# Side-chain swaps in a minibinder against tail completion protein gp17

The starting design is a helical minibinder of 94 residues that rests its fifth and sixth helices against tail completion protein gp17, from Enterobacteriaceae. All structures and binding effects described here are computed, and none has been measured.

Target sequence: MTEADIYLPLSGLAGGQVYPYVAPLSPDGNVSISPPWLVFSLPQENSADVFCGAAESMTTIQIDVYALTVDDARELRRLAIDALTTLGITEIRKYQDYEPDSRLYRSTFEASITW

Starting binder sequence: QSVRDRVRNKSDEEIRAFFDELLGASREEKKETLKKYLGVSDEEAEAFLSSPEAYQQFKIHTEAVGENPDDPELARNALNPIAPWLDREIALLQ

In silico complex, binder last:
């Protein structure tokens, strides 16, 4: 499971503003793109044994959506969850906050993919 | 005119050709392909390909397109995040 595999189903969201790990910043440290955008990451990978003796790998994915309103951020997160159903995501956990430095709403979810 | 503005006007055929030329391309070939299709200078293309952060983005998006050669929507979508990374590296040269 690679970044390219995660990118594929997300590629059309946010007008194509979909970035692994980091969105492009301007030279002065400001974000050089306009919301909304989506950042994804693969923060954790584990191997687990199962009863039948087959080892499985589990990748945790994290999605952060940035938008000007909480409604837009939630909607883009919902679209991202729907897009990732093709990968068989489970254990979805959702978070919502506001980033005061950028004045953007951030909708986050984490999920697991067994592969 | 930013790279982001230039890519907005490209046809599906131009976008496909861009990614097809990147498939299996050497570093020098990647540089010439960026210059040919995205209209950047030699120095700008060199800066982009030499930036570990920008190159990682470029590699991930081009890998996704290369693994899915029959998906023109993916190719068009992938150009959208590449262009702002190029614009960022170009701005850093200033």
């Amino acid at each position: 499971m690679t970044e390219a595999d995660i990118y594929l189903p997300l590629s059309g969201l946010a007008g194509g503003q979909v970035y692994p790990y980091v969105a492009p910043l301007s030279p002065d440290g400001n974000v050089s793109i306009s919301p909304p955008w989506l950042v994804f990451s693969l923060p954790q990978e584990n191997s687990a044994d199962v009863f039948c003796g087959a080892a499985e790998s589990m990748t945790t994915i994290q999605i952060d959506v940035y938008a000007l309103t909480v409604d837009d951020a939630r909607e883009l997160r919902r679209l991202a969850i729907d897009a990732l159903t093709t990968l068989g995501i489970t254990e979805i956990r959702k978070y919502q906050d506001y980033e005061p430095d950028s004045r953007l709403y951030r909708s986050t979810f984490e999920a697991s993919i067994t592969w | 005119q930013s790279v982001r503005d230039r890519v907005r006007n490209k046809s599906d055929e131009e976008i496909r050709a861009f990614f097809d030329e990147l498939l299996g391309a050497s570093r020098e070939e990647k540089k010439e392909t960026l210059k040919k299709y995205l209209g950047v200078s030699d120095e700008e293309a060199e800066a982009f390909l030499s930036s570990p952060e920008a190159y990682q983005q470029f590699k991930i998006h081009t890998e996704a397109v290369g693994e899915n050669p029959d998906d023109p929507e993916l190719a068009r979508n992938a150009l959208n995040p590449i262009a702002p990374w190029l614009d960022r590296e170009i701005a850093l040269l200033q």

Binder residues I60, H61, E63, A64, N68, L74 and A78 cover the target's first helix at E3, A4, Y7 and L8, with binder E67 near target D5. Binder Q57 hydrogen bonds to the target backbone at P20 and V22, while binder N77 and N80 bond to target S11 and G15, respectively. Further along helix 6, P81, W85, R88, A91 and L92 follow the target from Y19, on a strand, to P27 in the next loop.

Each variant is built on and compared with the reference, the best design so far, which is initially the starting design.

## 1. W85F

With W85F, predicted binding is much weaker. Phenylalanine touches the same target residues as tryptophan, namely Y19, V22, A23 and P24, though its smaller ring may cover them less fully. Elsewhere, binder P84 replaces R88 against target P24, and binder N77 loses its hydrogen bond to target S11.

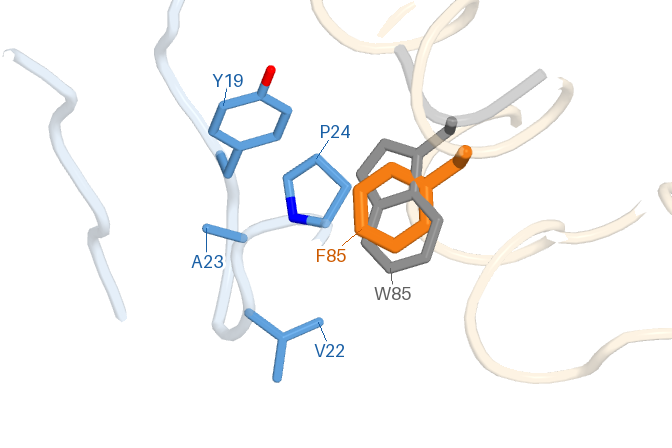
W85F, with the old side chain in gray, the new one in orange, and target Y19, V22, A23 and P24 in blue. The close-ups each come from a single predicted structure, whose polar contacts are dashed; the text goes by what most predictions agree on, which may be fewer bonds.

## 2. A78E and N80Q

Together, A78E and N80Q have a strongly negative predicted effect. In the reference, binder A78 lies against target Y7 and hydrogen bonds to it through its own backbone, while binder N80 bonds to the backbone of target G15. Both swaps lengthen a side chain, but the variant cannot be placed reliably, so its contacts are unknown.

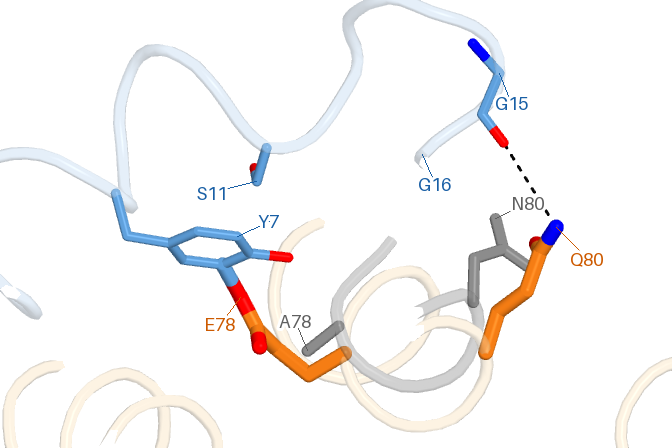
A78E and N80Q, with target Y7, S11, G15 and G16.

## 3. N77H, A78E and P81E

The swaps N77H, A78E and P81E make predicted affinity fall sharply. The original helix 6 residues meet target S11, Y7 and Y19, respectively, and no dependable pose emerges for their replacements. Placing glutamates against this uncharged surface is plausibly costly, although the individual effects cannot be separated.

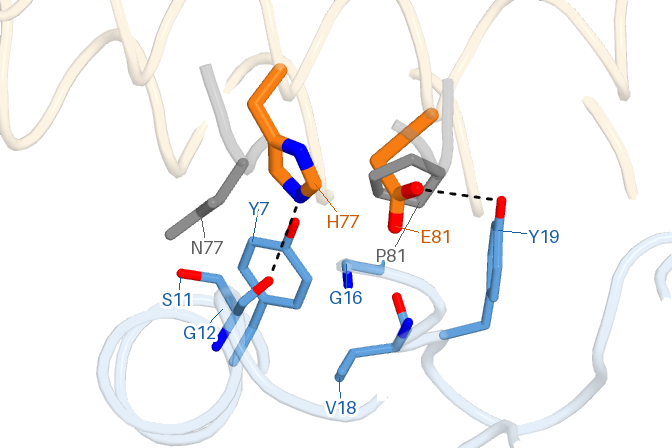
N77H and P81E, with target Y7, S11, G12, G16, V18 and Y19.

## 4. R4K, I60L and L92A

The variant carrying R4K, I60L and L92A is far inferior by the score. Binder position 4 only grazes the target in either form, and L60 retains the contacts of isoleucine with target E3 and P20. Alanine at 92 hardly reaches target P27. That lost nonpolar contact is the most visible change, but altered branching at 60 could also matter.

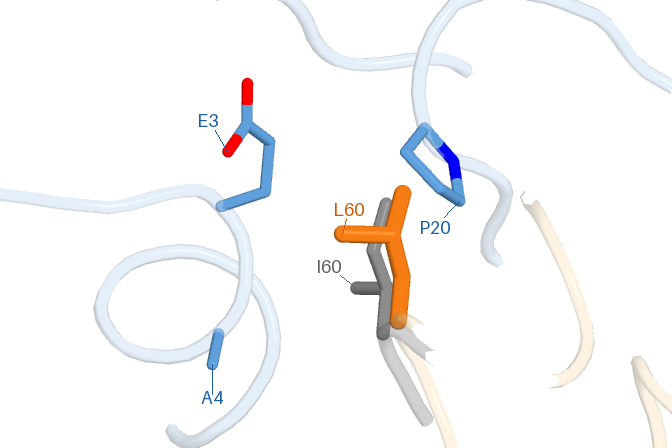
I60L beside target E3, A4 and P20.

## 5. D71G, A78M and L92N

Combining D71G, A78M and L92N gives much weaker predicted binding. Glycine gives up a marginal contact with target L8, and N92 largely leaves target P27. Methionine lies against target Y7 and L8, but the backbone hydrogen bond to Y7 passes from binder position 78 to N77. The bonds to target S11 and G15 disappear, suggesting that helix 6 sits differently.

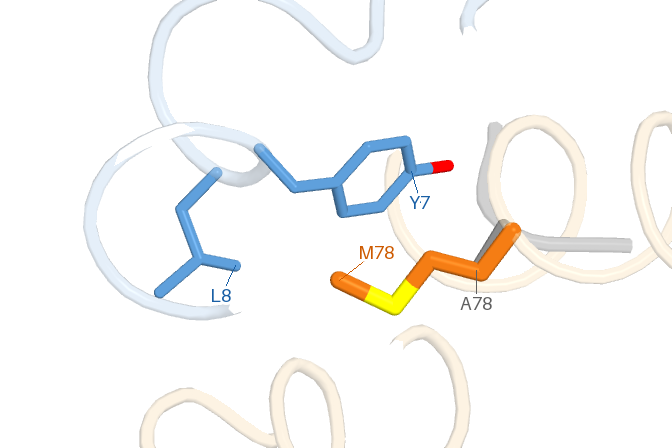
A78M beside target Y7 and L8.

## 6. A91Y and L92R

For A91Y with L92R, the predicted effect is strongly negative. Both original residues rest on target P27, and the variant has no trustworthy placement. A bulky ring and a long charged chain may suit this small nonpolar patch poorly, but there are no new contacts to confirm it.

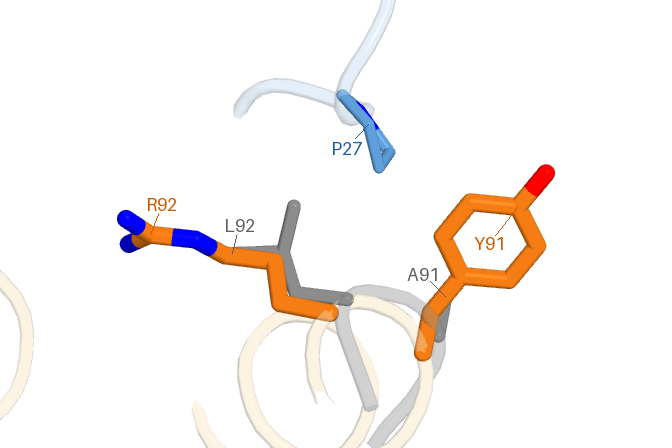
A91Y and L92R, with target P27.

## 7. A78E

With A78E alone, predicted affinity falls steeply. The pose is again uncertain, so this swap is sufficient to disrupt the modelled complex and could account for variants 2 and 3. Alanine sits closely against target Y7, where a glutamate would probably be crowded and partly cut off from water.

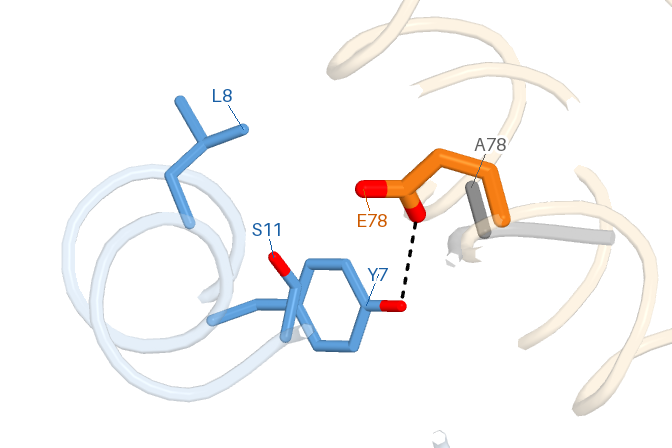
A78E, with target Y7, L8 and S11.

## 8. E67Q and N68R

With E67Q and N68R, predicted binding is stronger, and both swaps enter the reference. Binder E67 holds a negative charge near target D5, whereas neutral glutamine settles against target L8. Arginine at 68 keeps the loop's contact with L8, which binder A64 now also reaches. Relief of charge repulsion is a likely explanation, though neither swap is tested alone. The gain comes despite binder N77 losing its bond to target S11, its backbone bonding to target Y7 instead.

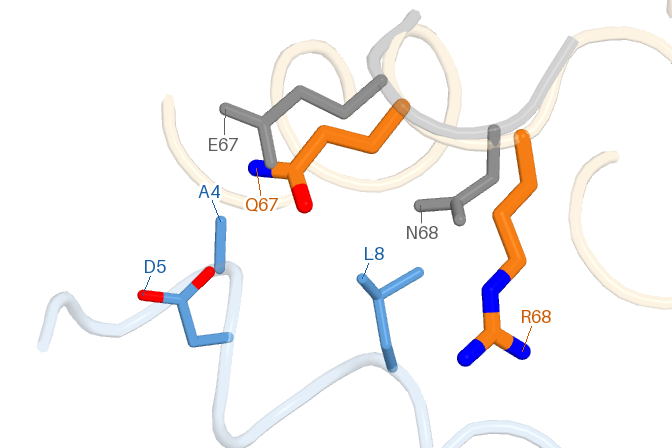
E67Q and N68R beside target A4, D5 and L8.

## 9. L74F, A91S and L92I

Adding L74F, A91S and L92I yields a variant far inferior by the score. Binder positions 91 and 92 still meet target P27. Phenylalanine at 74 extends from target L8 onto Y7 and S11, while binder A78 loses both its packing and its hydrogen bond with Y7. The ring may displace its neighbour, although the other swaps could contribute.

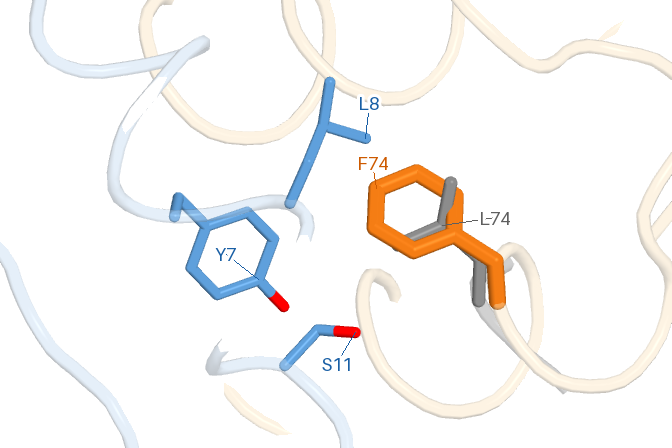
L74F beside target Y7, L8 and S11.

## 10. Q57N

The swap Q57N has a negative predicted effect. Glutamine lies against target P20 and hydrogen bonds to its backbone, whereas asparagine, a methylene shorter, only brushes Y19 and P20. Binder W85 also loses contact with target Y19, and binder N77 its bond to target Y7. In this setting, the amide seems too short to engage the strand.

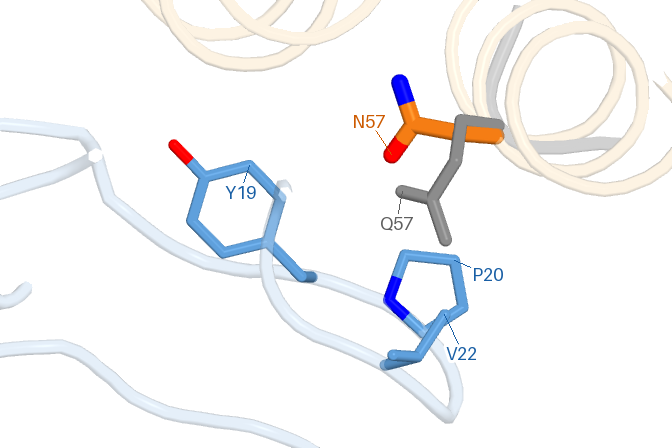
Q57N beside target Y19, P20 and V22.

## 11. H61N and N77L

With H61N and N77L, predicted affinity falls. Asparagine at 61 stays against target Y7 but lacks histidine's contact with P20 and its bond to the V18 backbone. Leucine at 77 meets target G12 in place of S11 and Y7. Binder Q57 and A78 also lose hydrogen bonds, which new contacts with target Y19 and Y21 apparently do not offset.

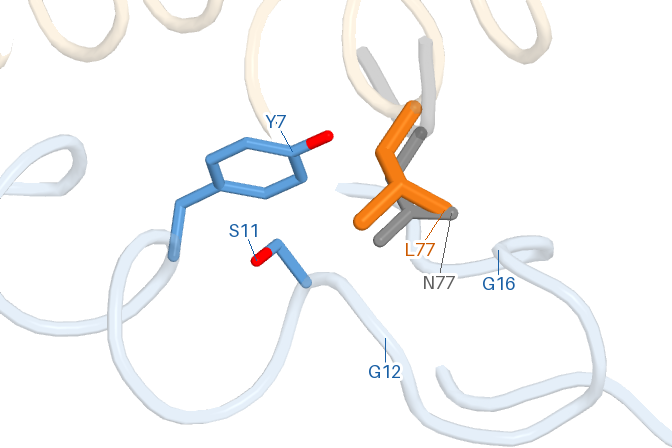
N77L beside target Y7, S11, G12 and G16.

## 12. Q57N and A64E

Pairing Q57N with A64E makes predicted binding much weaker. No reliable pose is found, and the decline exceeds that of Q57N alone, pointing to A64E as an added burden. Alanine nestles among target A4, Y7 and L8, where glutamate would probably lack room and approach the acidic E3 and D5.

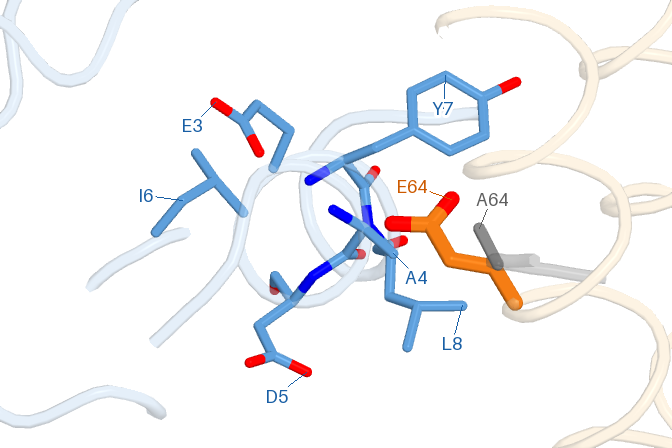
A64E, with the variant laid onto the reference pose, beside target E3, A4, D5, Y7 and L8.

## 13. Q57M

With Q57M, predicted affinity rises, and the swap joins E67Q and N68R in the reference. Methionine gives up the hydrogen bond to target P20 but stays against that residue, suggesting that a long nonpolar chain suits the proline ring. Elsewhere, binder Q56, N77 and N80 gain contacts with target Y21, G12 and G16, respectively, while others lapse, including that of binder Q67 with target L8.

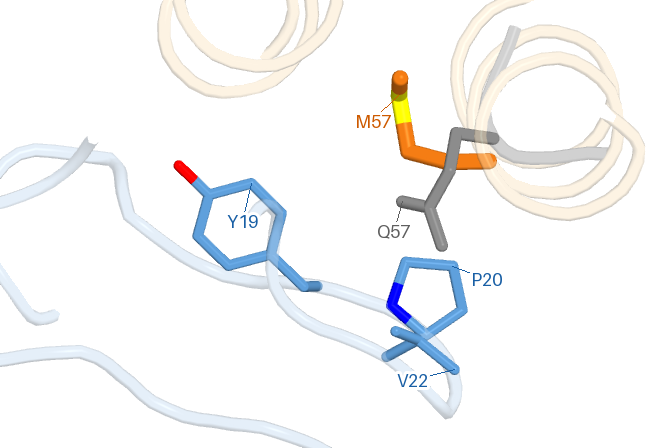
Q57M beside target Y19, P20 and V22.

## 14. I60V

The I60V variant is inferior by the score. Valine still meets target E3 and P20 and adds Y7, but binder N77 loses target G12, and binder N80 loses G15 and G16. A smaller side chain on helix 5 may let the binder shift at the expense of helix 6.

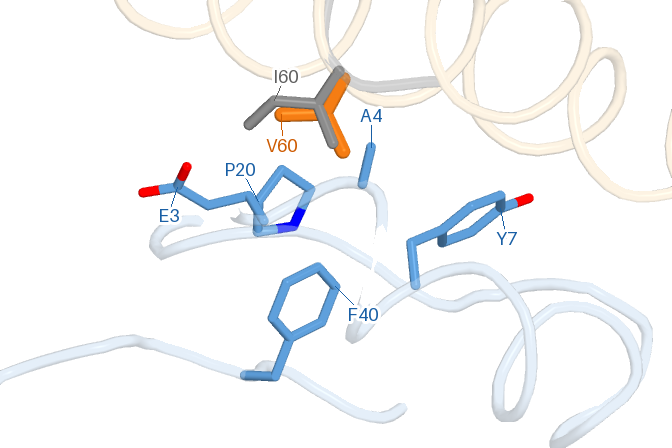
I60V beside target E3, A4, Y7, P20 and F40.

## 15. W85F

On the reference containing M57, W85F has a negative predicted effect. Phenylalanine keeps target Y19, A23 and P24 but no longer reaches V22, and binder N77 leaves target G12. The penalty is milder than in variant 1, and again consistent with a smaller ring covering less of the patch.

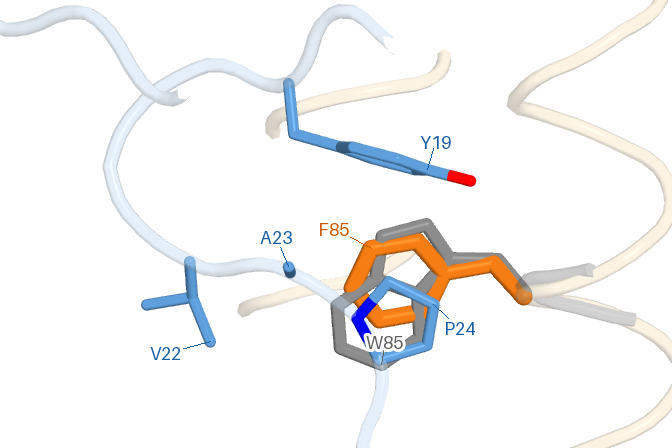
W85F beside target Y19, V22, A23 and P24.

## 16. P81N

The swap P81N leaves predicted binding essentially unchanged and is not carried forward. Proline simply rests against target Y19. Asparagine keeps that contact and adds hydrogen bonds to Y19 and to the target backbone at G16 and V18. The cost of removing water from the amide, or lost contacts such as binder H61 with target P20, may cancel the benefit.

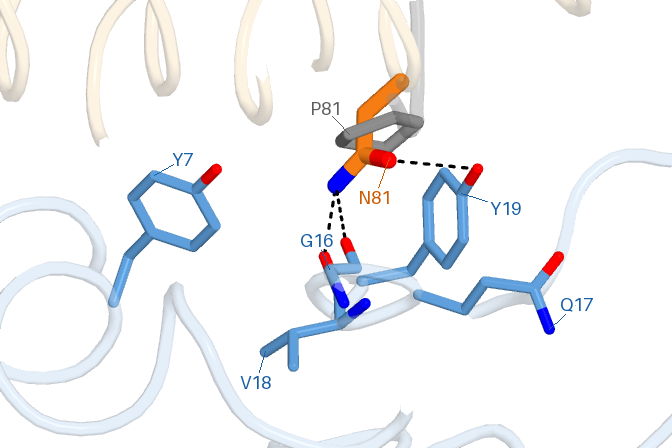
P81N beside target Y7, G16, Q17, V18 and Y19.

## 17. H61Y and W85T

With H61Y and W85T, predicted affinity falls a long way. Tyrosine preserves the contacts with target Y7 and P20 and adds a bond to the V18 backbone. Threonine, however, only skims target Y19 and P24, leaving most of tryptophan's patch uncovered. Loss of the ring at 85 is the likelier cause, though it is not isolated.

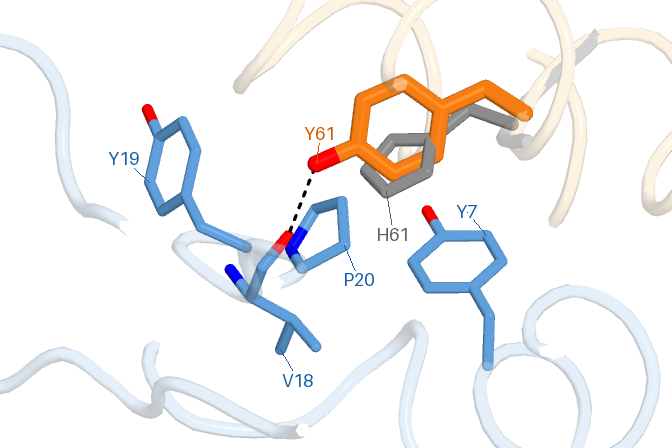
H61Y beside target Y7, V18, Y19 and P20.

## 18. M57N, P81N and W85F

The variant combining M57N, P81N and W85F is superior by the score and becomes the reference. Binder N57 has only glancing contact with target Y19 and P20, N81 repeats its hydrogen bonds to target G16, V18 and Y19, and F85 covers target Y19, V22 and P24. Binder N77 gains a bond to the backbone of target S11, while binder A78 loses its bond to target Y7.

Introduced singly into earlier references, N57 and F85 are unfavourable and N81 is neutral. All three border target Y19, so smaller neighbours may let N81 settle better, but the contacts do not establish why the combination gains.

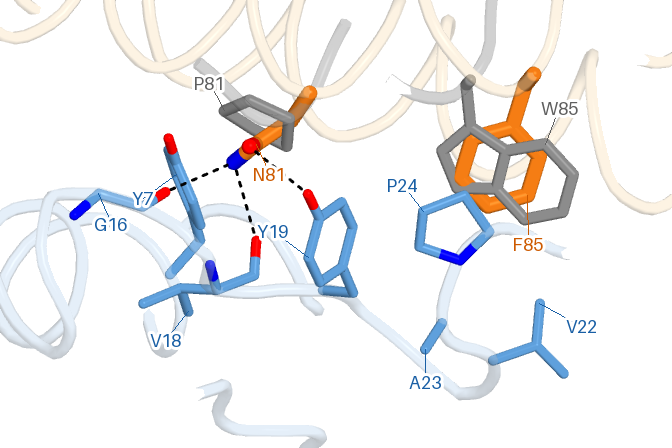
P81N and W85F beside target Y7, G16, V18, Y19, V22, A23 and P24.

## The resulting design

Variant 18 is the best design overall. It differs from the start by Q57N, E67Q, N68R, P81N and W85F, and has much stronger predicted binding with a confidently modelled interface.

Final binder sequence: QSVRDRVRNKSDEEIRAFFDELLGASREEKKETLKKYLGVSDEEAEAFLSSPEAYQNFKIHTEAVGQRPDDPELARNALNNIAPFLDREIALLQ

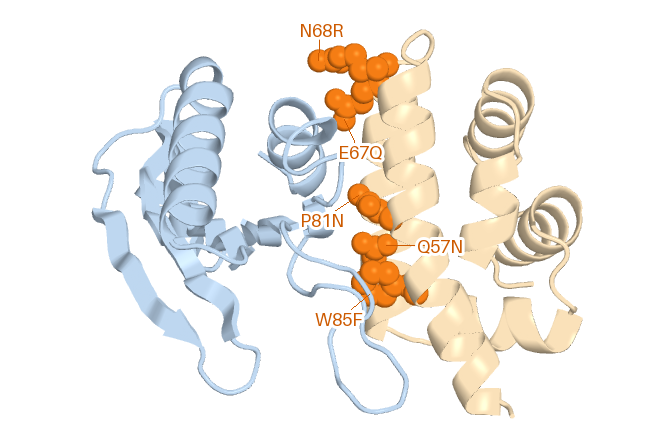
The final complex, with the target in pale blue, the binder in pale orange and side chains that differ from the start as orange spheres.

## What gp17 asks of a binder

Against the target's first helix and P20, the predictions favour close packing by binder I60, H61 and L74, with small alanines at 64 and 78. Near target D5 and L8, they prefer neutral glutamine at binder position 67 paired with basic arginine at 68. Along the target's S11 to P27 stretch, they favour a hydrogen-bonding amide at binder position 77, an aromatic ring at 85, and nonpolar A91 and L92.

Binder positions 57, 81 and 85 are best chosen together. With P81, the predictions prefer methionine at 57 and tryptophan at 85, yet N57, N81 and F85 as a set do better still. They disfavour glutamate at 78 and probably at 64, valine at 60, and shortening the side chain at 57 or 85 on its own.